A binder for this site on dephospho-CoA kinase from Nitrospinaceae faced a mixed chemical problem. The surface combined exposed hydrophobic side chains, which favor burial, with backbone groups and charged residues, which need polar partners once water is displaced. All structures and outcomes described here were computed, with a structure prediction model rather than an assay judging each variant.

The target had the sequence MSILIGLTGNTGSGKSLAASYFKELGAFIIDADLICRQLVVPYKPAWKEIVGQFGKKYLNFDKTLNRSKLAIEIFQNDIKRAALESILHPRVIAEEKNIYFDCQKLDPQAIVIIDSALLIESKNYKNVDKVIIIKSNEELQIKRVMNRDNKSRAAVKKRIQSQMSLEKKMIYADYIIDNTNNRDLLKIQVHKLYTTLKSFL

The starting design, a 79-residue minibinder, had the sequence MTEEEKKEDIKEELLAGFRPEQREEALKLFEEIMKKGGKGLDLDNEYSRQRASDKIRLIILSYFRSGKSLEDLLKDLAK

Predicted starting complex, target first:
């Protein structure tokens, strides 16, 4: 019996670091953002649909999608946002299921984790057995993202505040991992939770 | 990228997904898997190499946890 886990957290929460600790322990990580980027590589089916519905004005010179320009447009237009989501979400979910089936074929006791920033917002949380949320606090998130992305405090704070609040996300959590301290304490919590998840197999 | 660079890229990604004490054996099994089925892997871009690394890691972890041979695991995954 395998288990499918959703892992989420707001930008700067340490979700990627937590995912790396789960991976080292033996979990299989499905990177939802990477899947999404691959779905929209030029001339793939999702790319063709986006170009067909949104036009070539959202393409860079090399035919890749101008993600910044598209993001601005869909932020301002609910109909276009829904259209983009209807193209992408089913394909992301289908690829995640295919990867999960591969894991189950070879390891019936697999722990498989969907690593997704938009797990809750996309409603993909409905497709997993358990939800893990990595929590932090806003000031730590700002510092981490500024250091990582070399961006101004104002720009980073605006991005963090545009996301669903941690309070709202926590309603969906089966487990919470607290990353307000150091990496060692994060690792200990990941190890403890991994042991709990293994007990369900 | 050369074929050696592609293989090294996959190897680095793979080993990061194992505890330090498992890495010597995981590397040995990686070399066996690449010999037996490496020609069928798509290594032409970063995503394809990541997917190949993930599949090889799945095979190795399944080998550690089951009594199946690498050949049987490769067959099972291909279905």
């Amino acid at each position: 019996m395998s288990i499918l886990i959703g892992l989420t957290g707001n930008t700067g929460s340490g979700k990627s670091l937590a995912a790396s600790y789960f991976k080292e322990l033996g979990a299989f990580i499905i990177d939802a953002d990477l899947i999404c980027r691959q779905l929209v590589v030029p001339y793939k089916p999702a790319w063709k649909e986006i170009v067909g519905q949104f036009g070539k004005k959202y393409l860079n010179f090399d035919k890749t999608l101008n993600r910044s320009k598209l993001a601005i447009e869909i932020f301002q237009n609910d109909i276009k946002r829904a259209a983009l989501e209807s193209i992408l979400h089913p394909r992301v979910i289908a690829e995640e299921k295919n990867i999960y089936f591969d894991c189950q074929k070879l390891d019936p006791q697999a722990i498989v984790i969907i690593d997704s920033a938009l797990l809750i917002e996309s409603k993909n949380y409905k497709n997993v057995d358990k939800v893990i949320i990595i929590k932090s606090n806003e000031e730590l998130q700002i510092k981490r993202v500024m250091n990582r992305d070399n961006k101004s405090r104002a720009a980073v704070k605006k991005r963090i505040q545009s996301q669903m609040s941690l309070e709202k996300k926590m309603i969906y959590a089966d487990y919470i991992i607290d990353n307000t301290n150091n990496r060692d304490l994060l690792k200990i919590q990941v190890h403890k939770l991994y042991t709990t998840l293994k007990s369900f197999l | 990228m050369t074929e050696e660079e592609k293989k090294e890229d996959i190897k680095e990604e793979l080993l990061a997904g194992f505890r330090p004490e498992q890495r010597e054996e995981a590397l040995k099994l990686f070399e066996e898997i690449m010999k037996k089925g490496g020609k069928g892997l798509d290594l032409d871009n970063e995503y394809s190499r990541q997917r190949a690394s993930d599949k090889i890691r799945l095979i190795i972890l399944s080998y550690f946890r089951s009594g199946k041979s690498l050949e049987d695991l490769l067959k099972d995954l291909a279905k």

Its third helix lay across target Phe28, Leu34 and Leu106, flanked by salt bridges. At each step a script mutated the parent sequence, meaning the best design so far, and the variant was compared with it. Residues belong to the binder unless identified as the target's.

The first step was Pro20Gly + Asp54Glu + Arg57Ile. Pro20 and Asp54 had only grazed the target, whereas Arg57 hydrogen-bonded to the backbone of target Lys23 and Ala27. The binder was predicted to hold on far more loosely than the parent, and no reliable pose emerged. Isoleucine cannot donate side-chain hydrogen bonds, a plausible cause, although glycine may also have loosened the second helix.

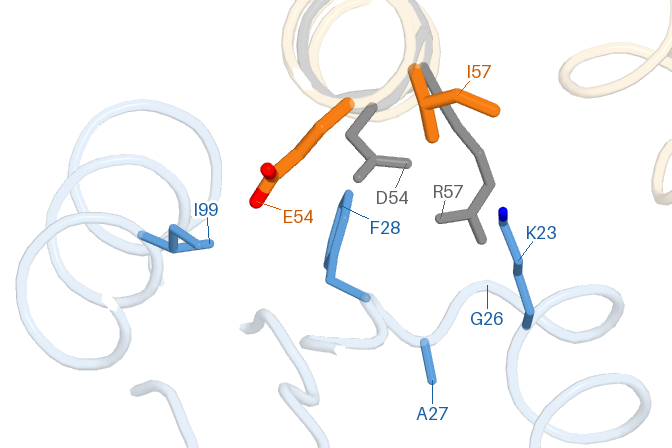
Arg57Ile and Asp54Glu are overlaid on the parent pose near target Lys23, Ala27 and Phe28, with old side chains gray, new ones orange and target residues blue. The close-ups each come from a single predicted structure, whose polar contacts are dashed; the text counts only contacts that most of the models share.

Tyr47Gln + Arg65Leu replaced a ring resting on target Leu34 and Gln38, and an arginine paired with target Asp107. The result was a much weaker predicted binder that could not be placed confidently. Removing aromatic packing and a salt bridge together may have freed both ends of the third helix.

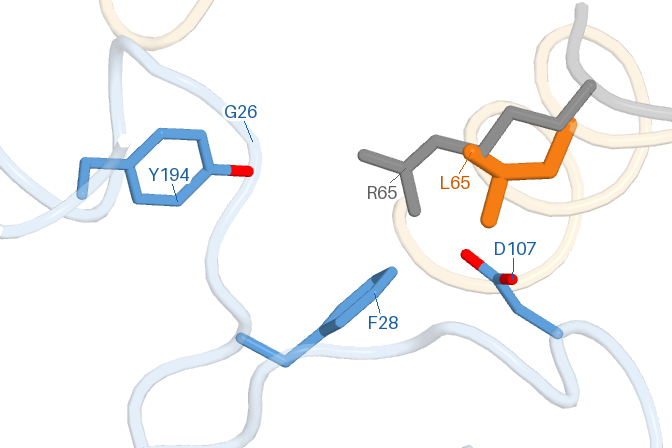
Arg65Leu is overlaid on the parent pose near target Phe28 and Asp107.

In Arg19Ile + Leu61Ile, the arginine had brushed target Glu24, Leu25 and His191, and the leucine had covered target Gly26 and Phe28. The pair was predicted to be neutral for binding, and the parent was retained. Ile19 packed against target Glu24, while Ile61 and Arg57 met target Phe28, suggesting an even exchange of contacts.

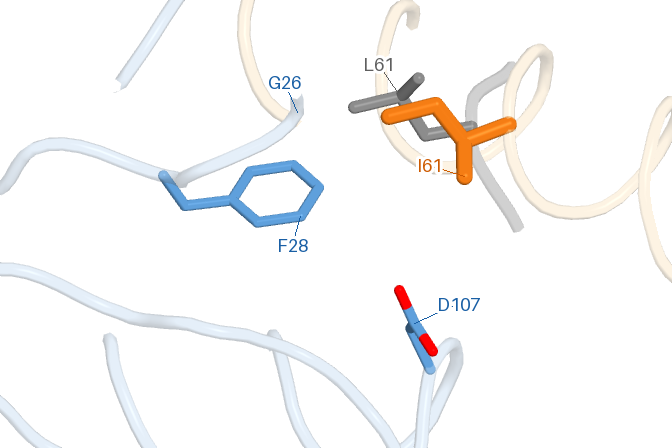
Leu61Ile is shown beside target Gly26 and Phe28.

Arg57Asp + Ile59Val + Ser62Lys altered the backbone-binding arginine, an isoleucine at the edge of target Leu106, and a serine hydrogen-bonded to that leucine's backbone. The complex was expected to be far less stable, and its geometry was uncertain. Aspartate would face backbone carbonyls with a negative charge and no donor, and lysine might not reproduce serine's short hydrogen bond.

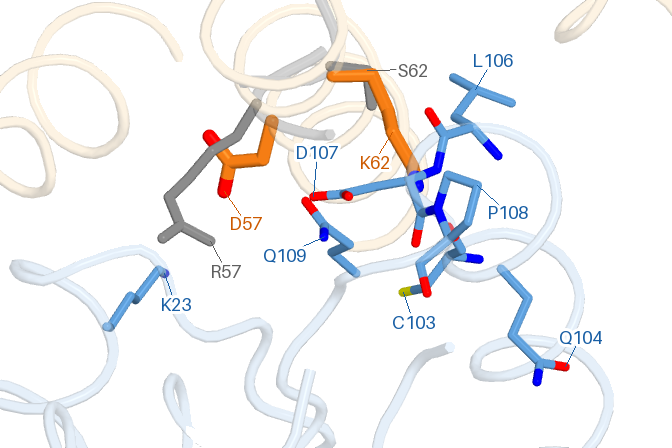
Arg57Asp and Ser62Lys are overlaid on the parent pose near target Lys23 and Leu106.

Phe18Asn + Leu61Tyr changed a loop residue that skimmed target Glu24 and the leucine over target Gly26 and Phe28. The modelled grip was looser than the parent's. Asn18 made no lasting contact and Tyr61 packed only on target Phe28, while Arg57 gained contact with that ring but lost its bond to the target Lys23 backbone. Tyrosine may have crowded its neighbor, though the loop mutation could equally have been responsible.

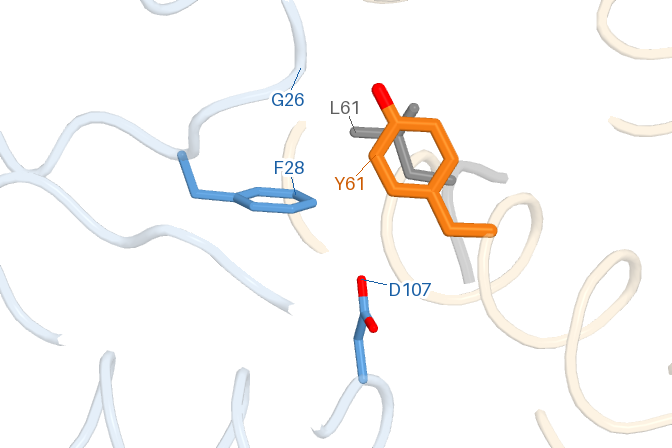
Leu61Tyr is shown beside target Gly26 and Phe28.

Arg57Phe + Arg65Asp + Leu73Met involved residues that had engaged the target's backbone, Asp107 and Leu106, respectively. The binder came out much weaker in the prediction, without a dependable pose. Phenylalanine offered no donor, and Asp65 would probably repel the aspartate that arginine had attracted.

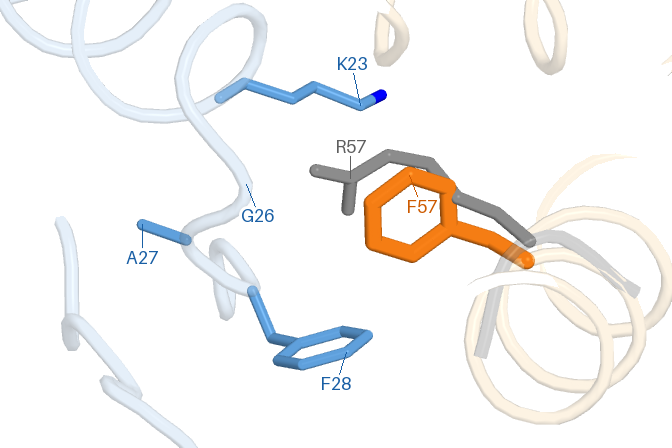
Arg57Phe is overlaid on the parent pose near target Lys23, Ala27 and Phe28.

Next came Tyr47Thr + Arg65Thr + Leu77Trp + Lys79Trp. Besides the tyrosine on target Leu34 and the arginine at target Asp107, this involved Leu77, which packed on target Asp102 and Leu106, and Lys79, which grazed target Lys105. The set was predicted to be highly detrimental, leaving the binding mode unresolved. Threonine was probably too short to replace either side chain and is a poor helix former.

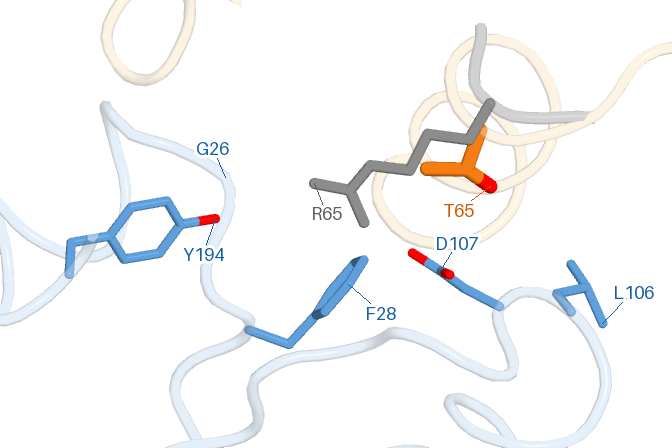
Arg65Thr is overlaid on the parent pose near target Leu106 and Asp107.

Tyr47Phe + Leu73Arg + Leu77Ile removed the hydroxyl from the ring on target Leu34 and Gln38 and replaced the fourth helix's leucines, both lying on target Leu106. The computed complex was less stable. Phe47 kept the ring's contacts and added target Glu95 and Ile99, but neither Arg73 nor Ile77 held a steady contact. The cost therefore seemed to lie in the fourth helix.

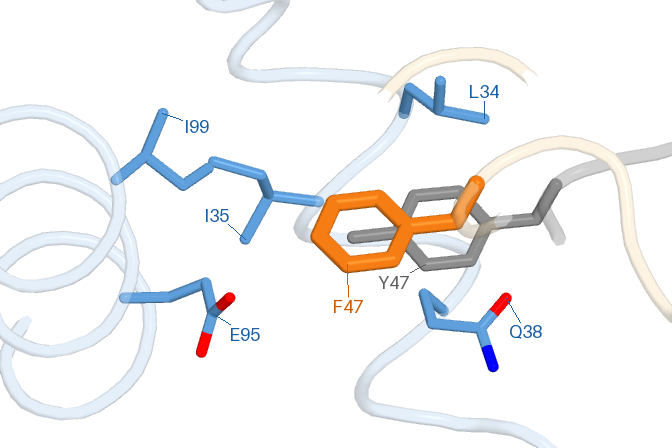
Tyr47Phe is shown among target Leu34, Gln38, Glu95 and Ile99.

Arg19Tyr + Asp54Val changed residues that had only skirted the target, near its Glu24 and Lys23, respectively. Predicted binding was far looser, with no trustworthy pose. The slight original contacts did not explain this, although β-branched valine might have strained the third helix.

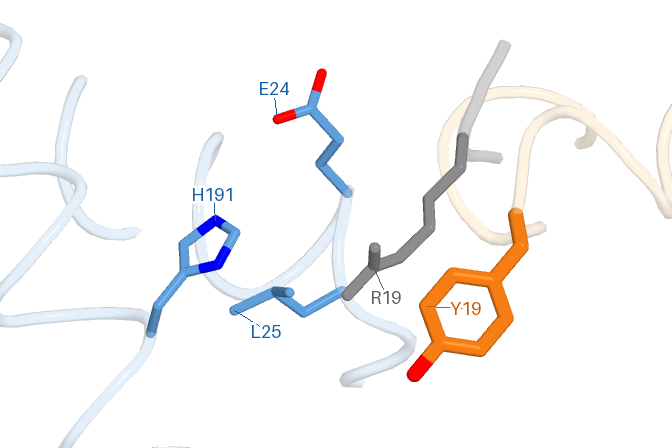
Arg19Tyr is shown near target Glu24, Leu25 and His191.

Phe18Glu + Tyr47Met + Leu77Val replaced residues adjoining target Glu24, Leu34 and Leu106, in that order. This gave a much weaker predicted binder of uncertain placement. Flexible methionine may have been a poor substitute for a flat ring, and valine may have fallen short of target Leu106.

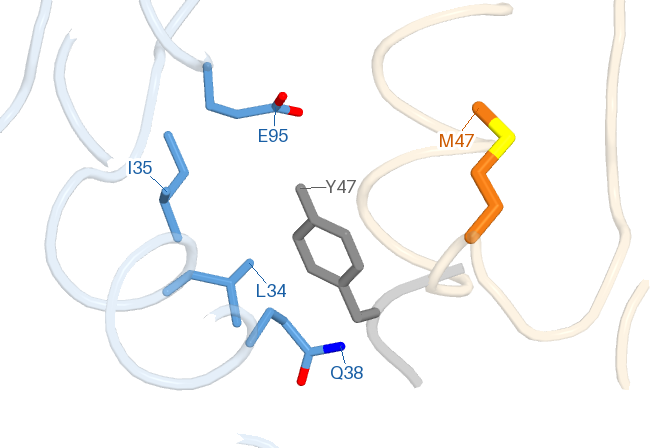
Tyr47Met is overlaid on the parent pose near target Leu34 and Gln38.

Arg57Lys + Ser62Asn exchanged two hydrogen-bond partners of the target backbone for other polar residues. The pair was predicted to be detrimental. Yet Lys57 bonded to the backbone of target Lys23, Gly26 and Ala27, and Asn62 kept the bond to target Leu106. Packing was lost between position 62 and target Leu106 and between Leu61 and target Gly26, but given gains elsewhere, the contacts did not clearly explain the decline.

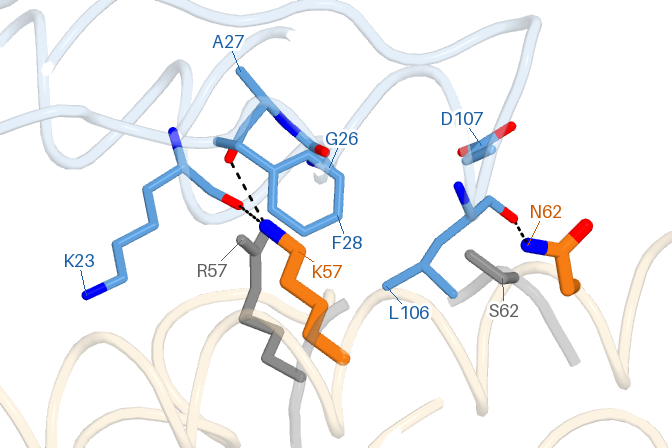
Arg57Lys and Ser62Asn are shown with target Lys23, Gly26, Ala27 and Leu106.

Tyr47Glu + Leu58Tyr + Leu61Ile + Arg65Lys ran along the third helix, whose original residues touched target Leu34, Phe28 and Asp107, with Leu58 also meeting target Cys103 and Leu106. The complex was expected to be much less stable, and no pose was convincing. Ile61 had been tolerated earlier, so likelier causes included a charge against target Leu34 and an oversized ring at position 58.

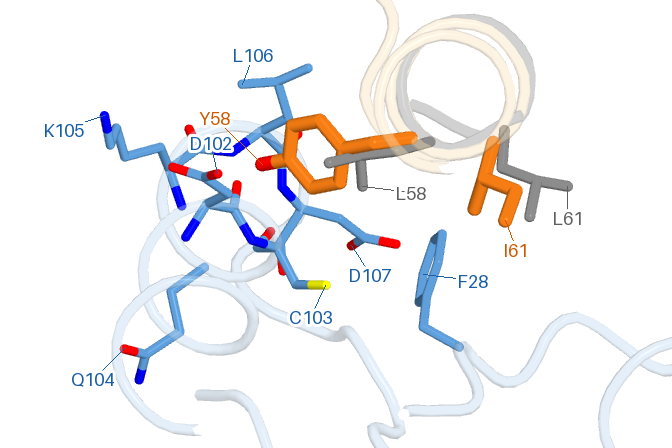
Leu58Tyr and Leu61Ile are overlaid on the parent pose near target Phe28, Cys103 and Leu106.

Gly17Arg + Arg19Leu + Tyr47Val + Ser62Ile altered two residues bordering target Glu24, the ring on target Leu34 and the serine bonded to target Leu106. The predicted hold was far looser, with no well-defined arrangement. Loss of the ring and the serine hydroxyl offered a reasonable explanation, though none of the mutations was isolated.

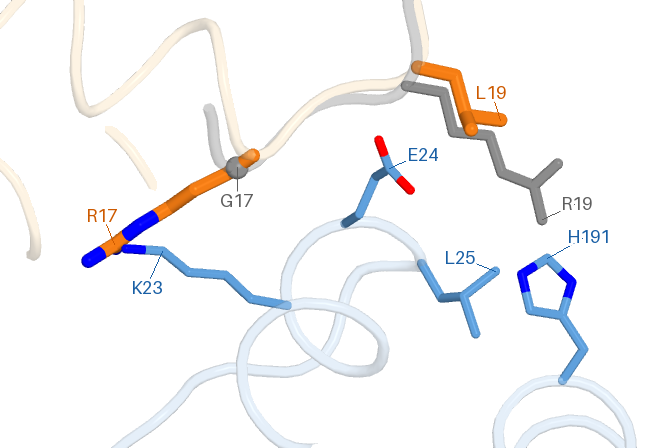
Arg19Leu and Gly17Arg are overlaid on the parent pose near target Lys23, Glu24 and Leu25.

Glu13Asp + Asp54Leu shortened the salt-bridge partner of target Lys23 and replaced an aspartate that had scarcely reached the same lysine. The variant was a stronger predicted binder and became the parent sequence. Asp13 kept the bridge and added a hydrogen bond involving backbone, Leu54 packed on target Phe28 and Ile99, and Arg51 gained a bridge to target Glu95. Replacing a carboxylate beside a hydrophobic patch probably helped, although Asp13 may have shared the credit.

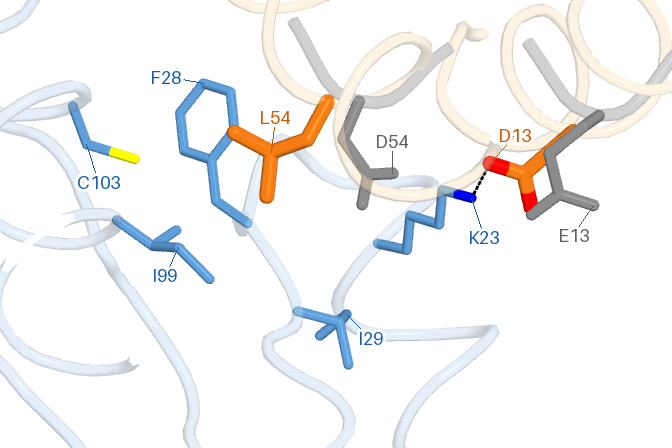
Asp54Leu and Glu13Asp are shown with target Lys23, Phe28 and Ile99.

Glu46Gln + Arg51Tyr + Leu54Gly + Asp76Leu followed. Glu46 had packed on target Leu34, Arg51 had bridged target Glu95 and Asp102, Leu54 had covered target Phe28 and Ile99, and Asp76 had grazed target Lys105 and Leu106. The combination was predicted to be strongly detrimental. Tyr51 packed on target Phe28 and Ile99 and hydrogen-bonded to target Asp102, and Leu76 reached target Leu106, but Gln46 and Gly54 made little contact. These gains apparently could not offset the lost salt bridges and a helix-weakening glycine.

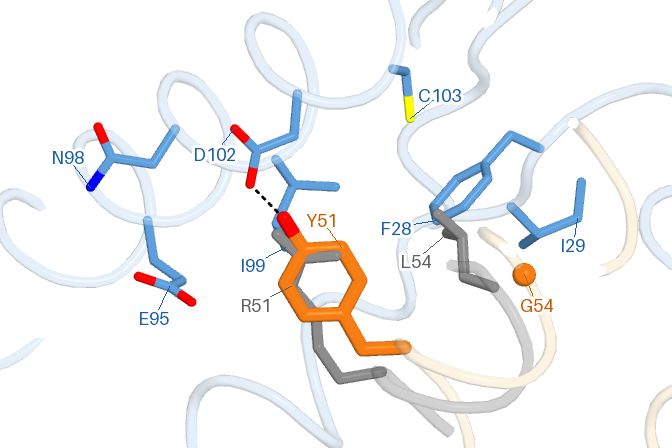
Arg51Tyr and Leu54Gly are shown with target Phe28, Glu95, Ile99 and Asp102.

Asp42Asn + Leu58Ala changed a loop residue without steady target contact and the leucine among target Phe28, Cys103 and Leu106. The modelled complex was less stable. Asn42 stayed clear of the target, and Ala58 still touched target Phe28 and Leu106 but not Cys103. Leu54, Leu73 and Leu77 each lost packing, and Arg65 approached the like-charged target Lys198, suggesting an unfavorable shift in this particular combination.

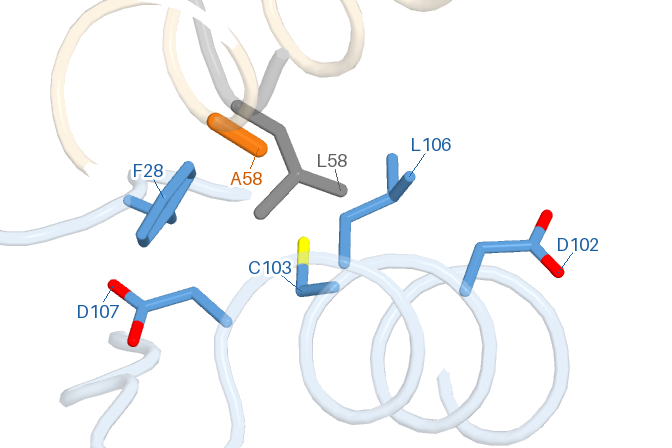
Leu58Ala is shown with target Phe28, Cys103 and Leu106.

In Ala16Ser + Gln50Tyr + Leu58Ala + Leu61Ser, Ala16 had grazed target Glu24, Gln50 had rested on target Leu34, and both leucines had packed on target Phe28. The binder was predicted to hold on more tightly, and all four mutations were carried forward. Ser16 hydrogen-bonded to target Lys23, while Tyr50 lay on target Leu34 and bonded to the backbone of target Ile29 and Asp31. Ala58 touched target Phe28 and Leu106, and Ser61 made little contact. Since Ala58 had also appeared in the preceding variant, the gain more likely came from the new hydrogen bonds, perhaps aided by the smaller Ser61.

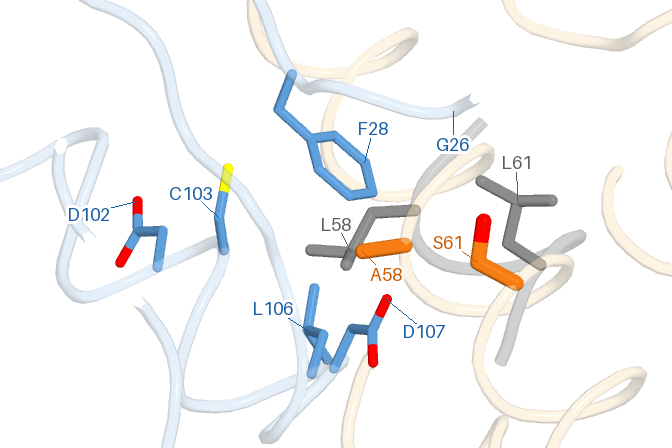
Leu58Ala and Leu61Ser are shown with target Phe28, Leu106 and Asp107.

Ile10Val + Gly37Ala + Ile59Val changed two residues with no steady target contact and an isoleucine that now packed on target Leu106. The variant ended up a stronger predicted binder and was adopted. Val10 and Ala37 remained off the interface, and Val59 only brushed target Leu106, so the contacts did not explain the gain. Alanine may have stabilized the second helix.

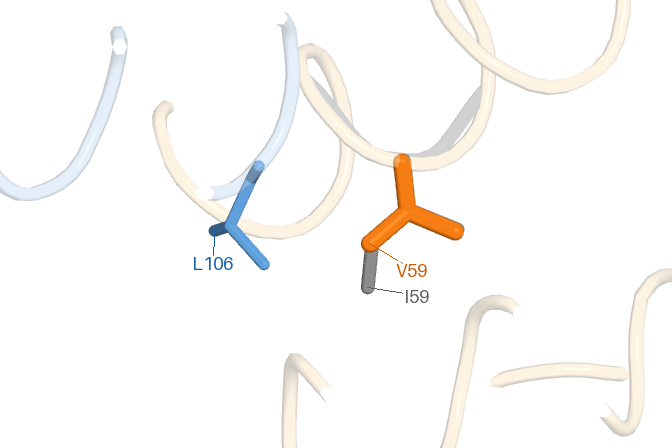
Ile59Val is shown beside target Leu106.

This variant was the best overall, with a confidently modelled interface and predicted binding far stronger than that of the starting design. Its sequence was MTEEEKKEDVKEDLLSGFRPEQREEALKLFEEIMKKAGKGLDLDNEYSRYRASLKIRAVISSYFRSGKSLEDLLKDLAK

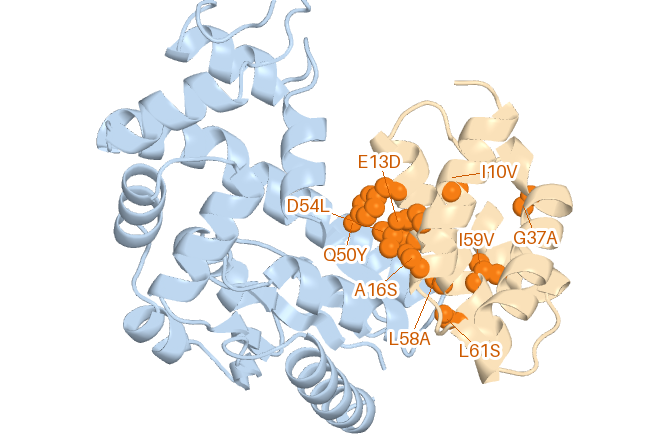
The final complex is shown with the target pale blue, the binder pale orange and side chains that differ from the start as orange spheres.

Taken together, the predictions favored a third helix that combined packing with well-placed polar groups. Around target Leu34 they favored aromatic rings at positions 47 and 50, with Tyr50 also bonding to the target backbone. Target Phe28 and Leu106 suited aliphatic residues, namely Leu54, Ala58 and Leu77, while Arg57 and Ser62 supplied backbone hydrogen bonds. The preferred charges were complementary: Asp13, supported by Ser16, at target Lys23; Arg23 at target Glu24; Glu46 at target Arg37; Arg51 at target Glu95 and Asp102; and Arg65 at target Asp107. Although mutations were always tested in combination, the predictions argued against non-aromatic residues at 47, glycine at 54, tyrosine at 58 or 61, and replacement of Arg51, Arg57, Ser62, Arg65 or Leu77.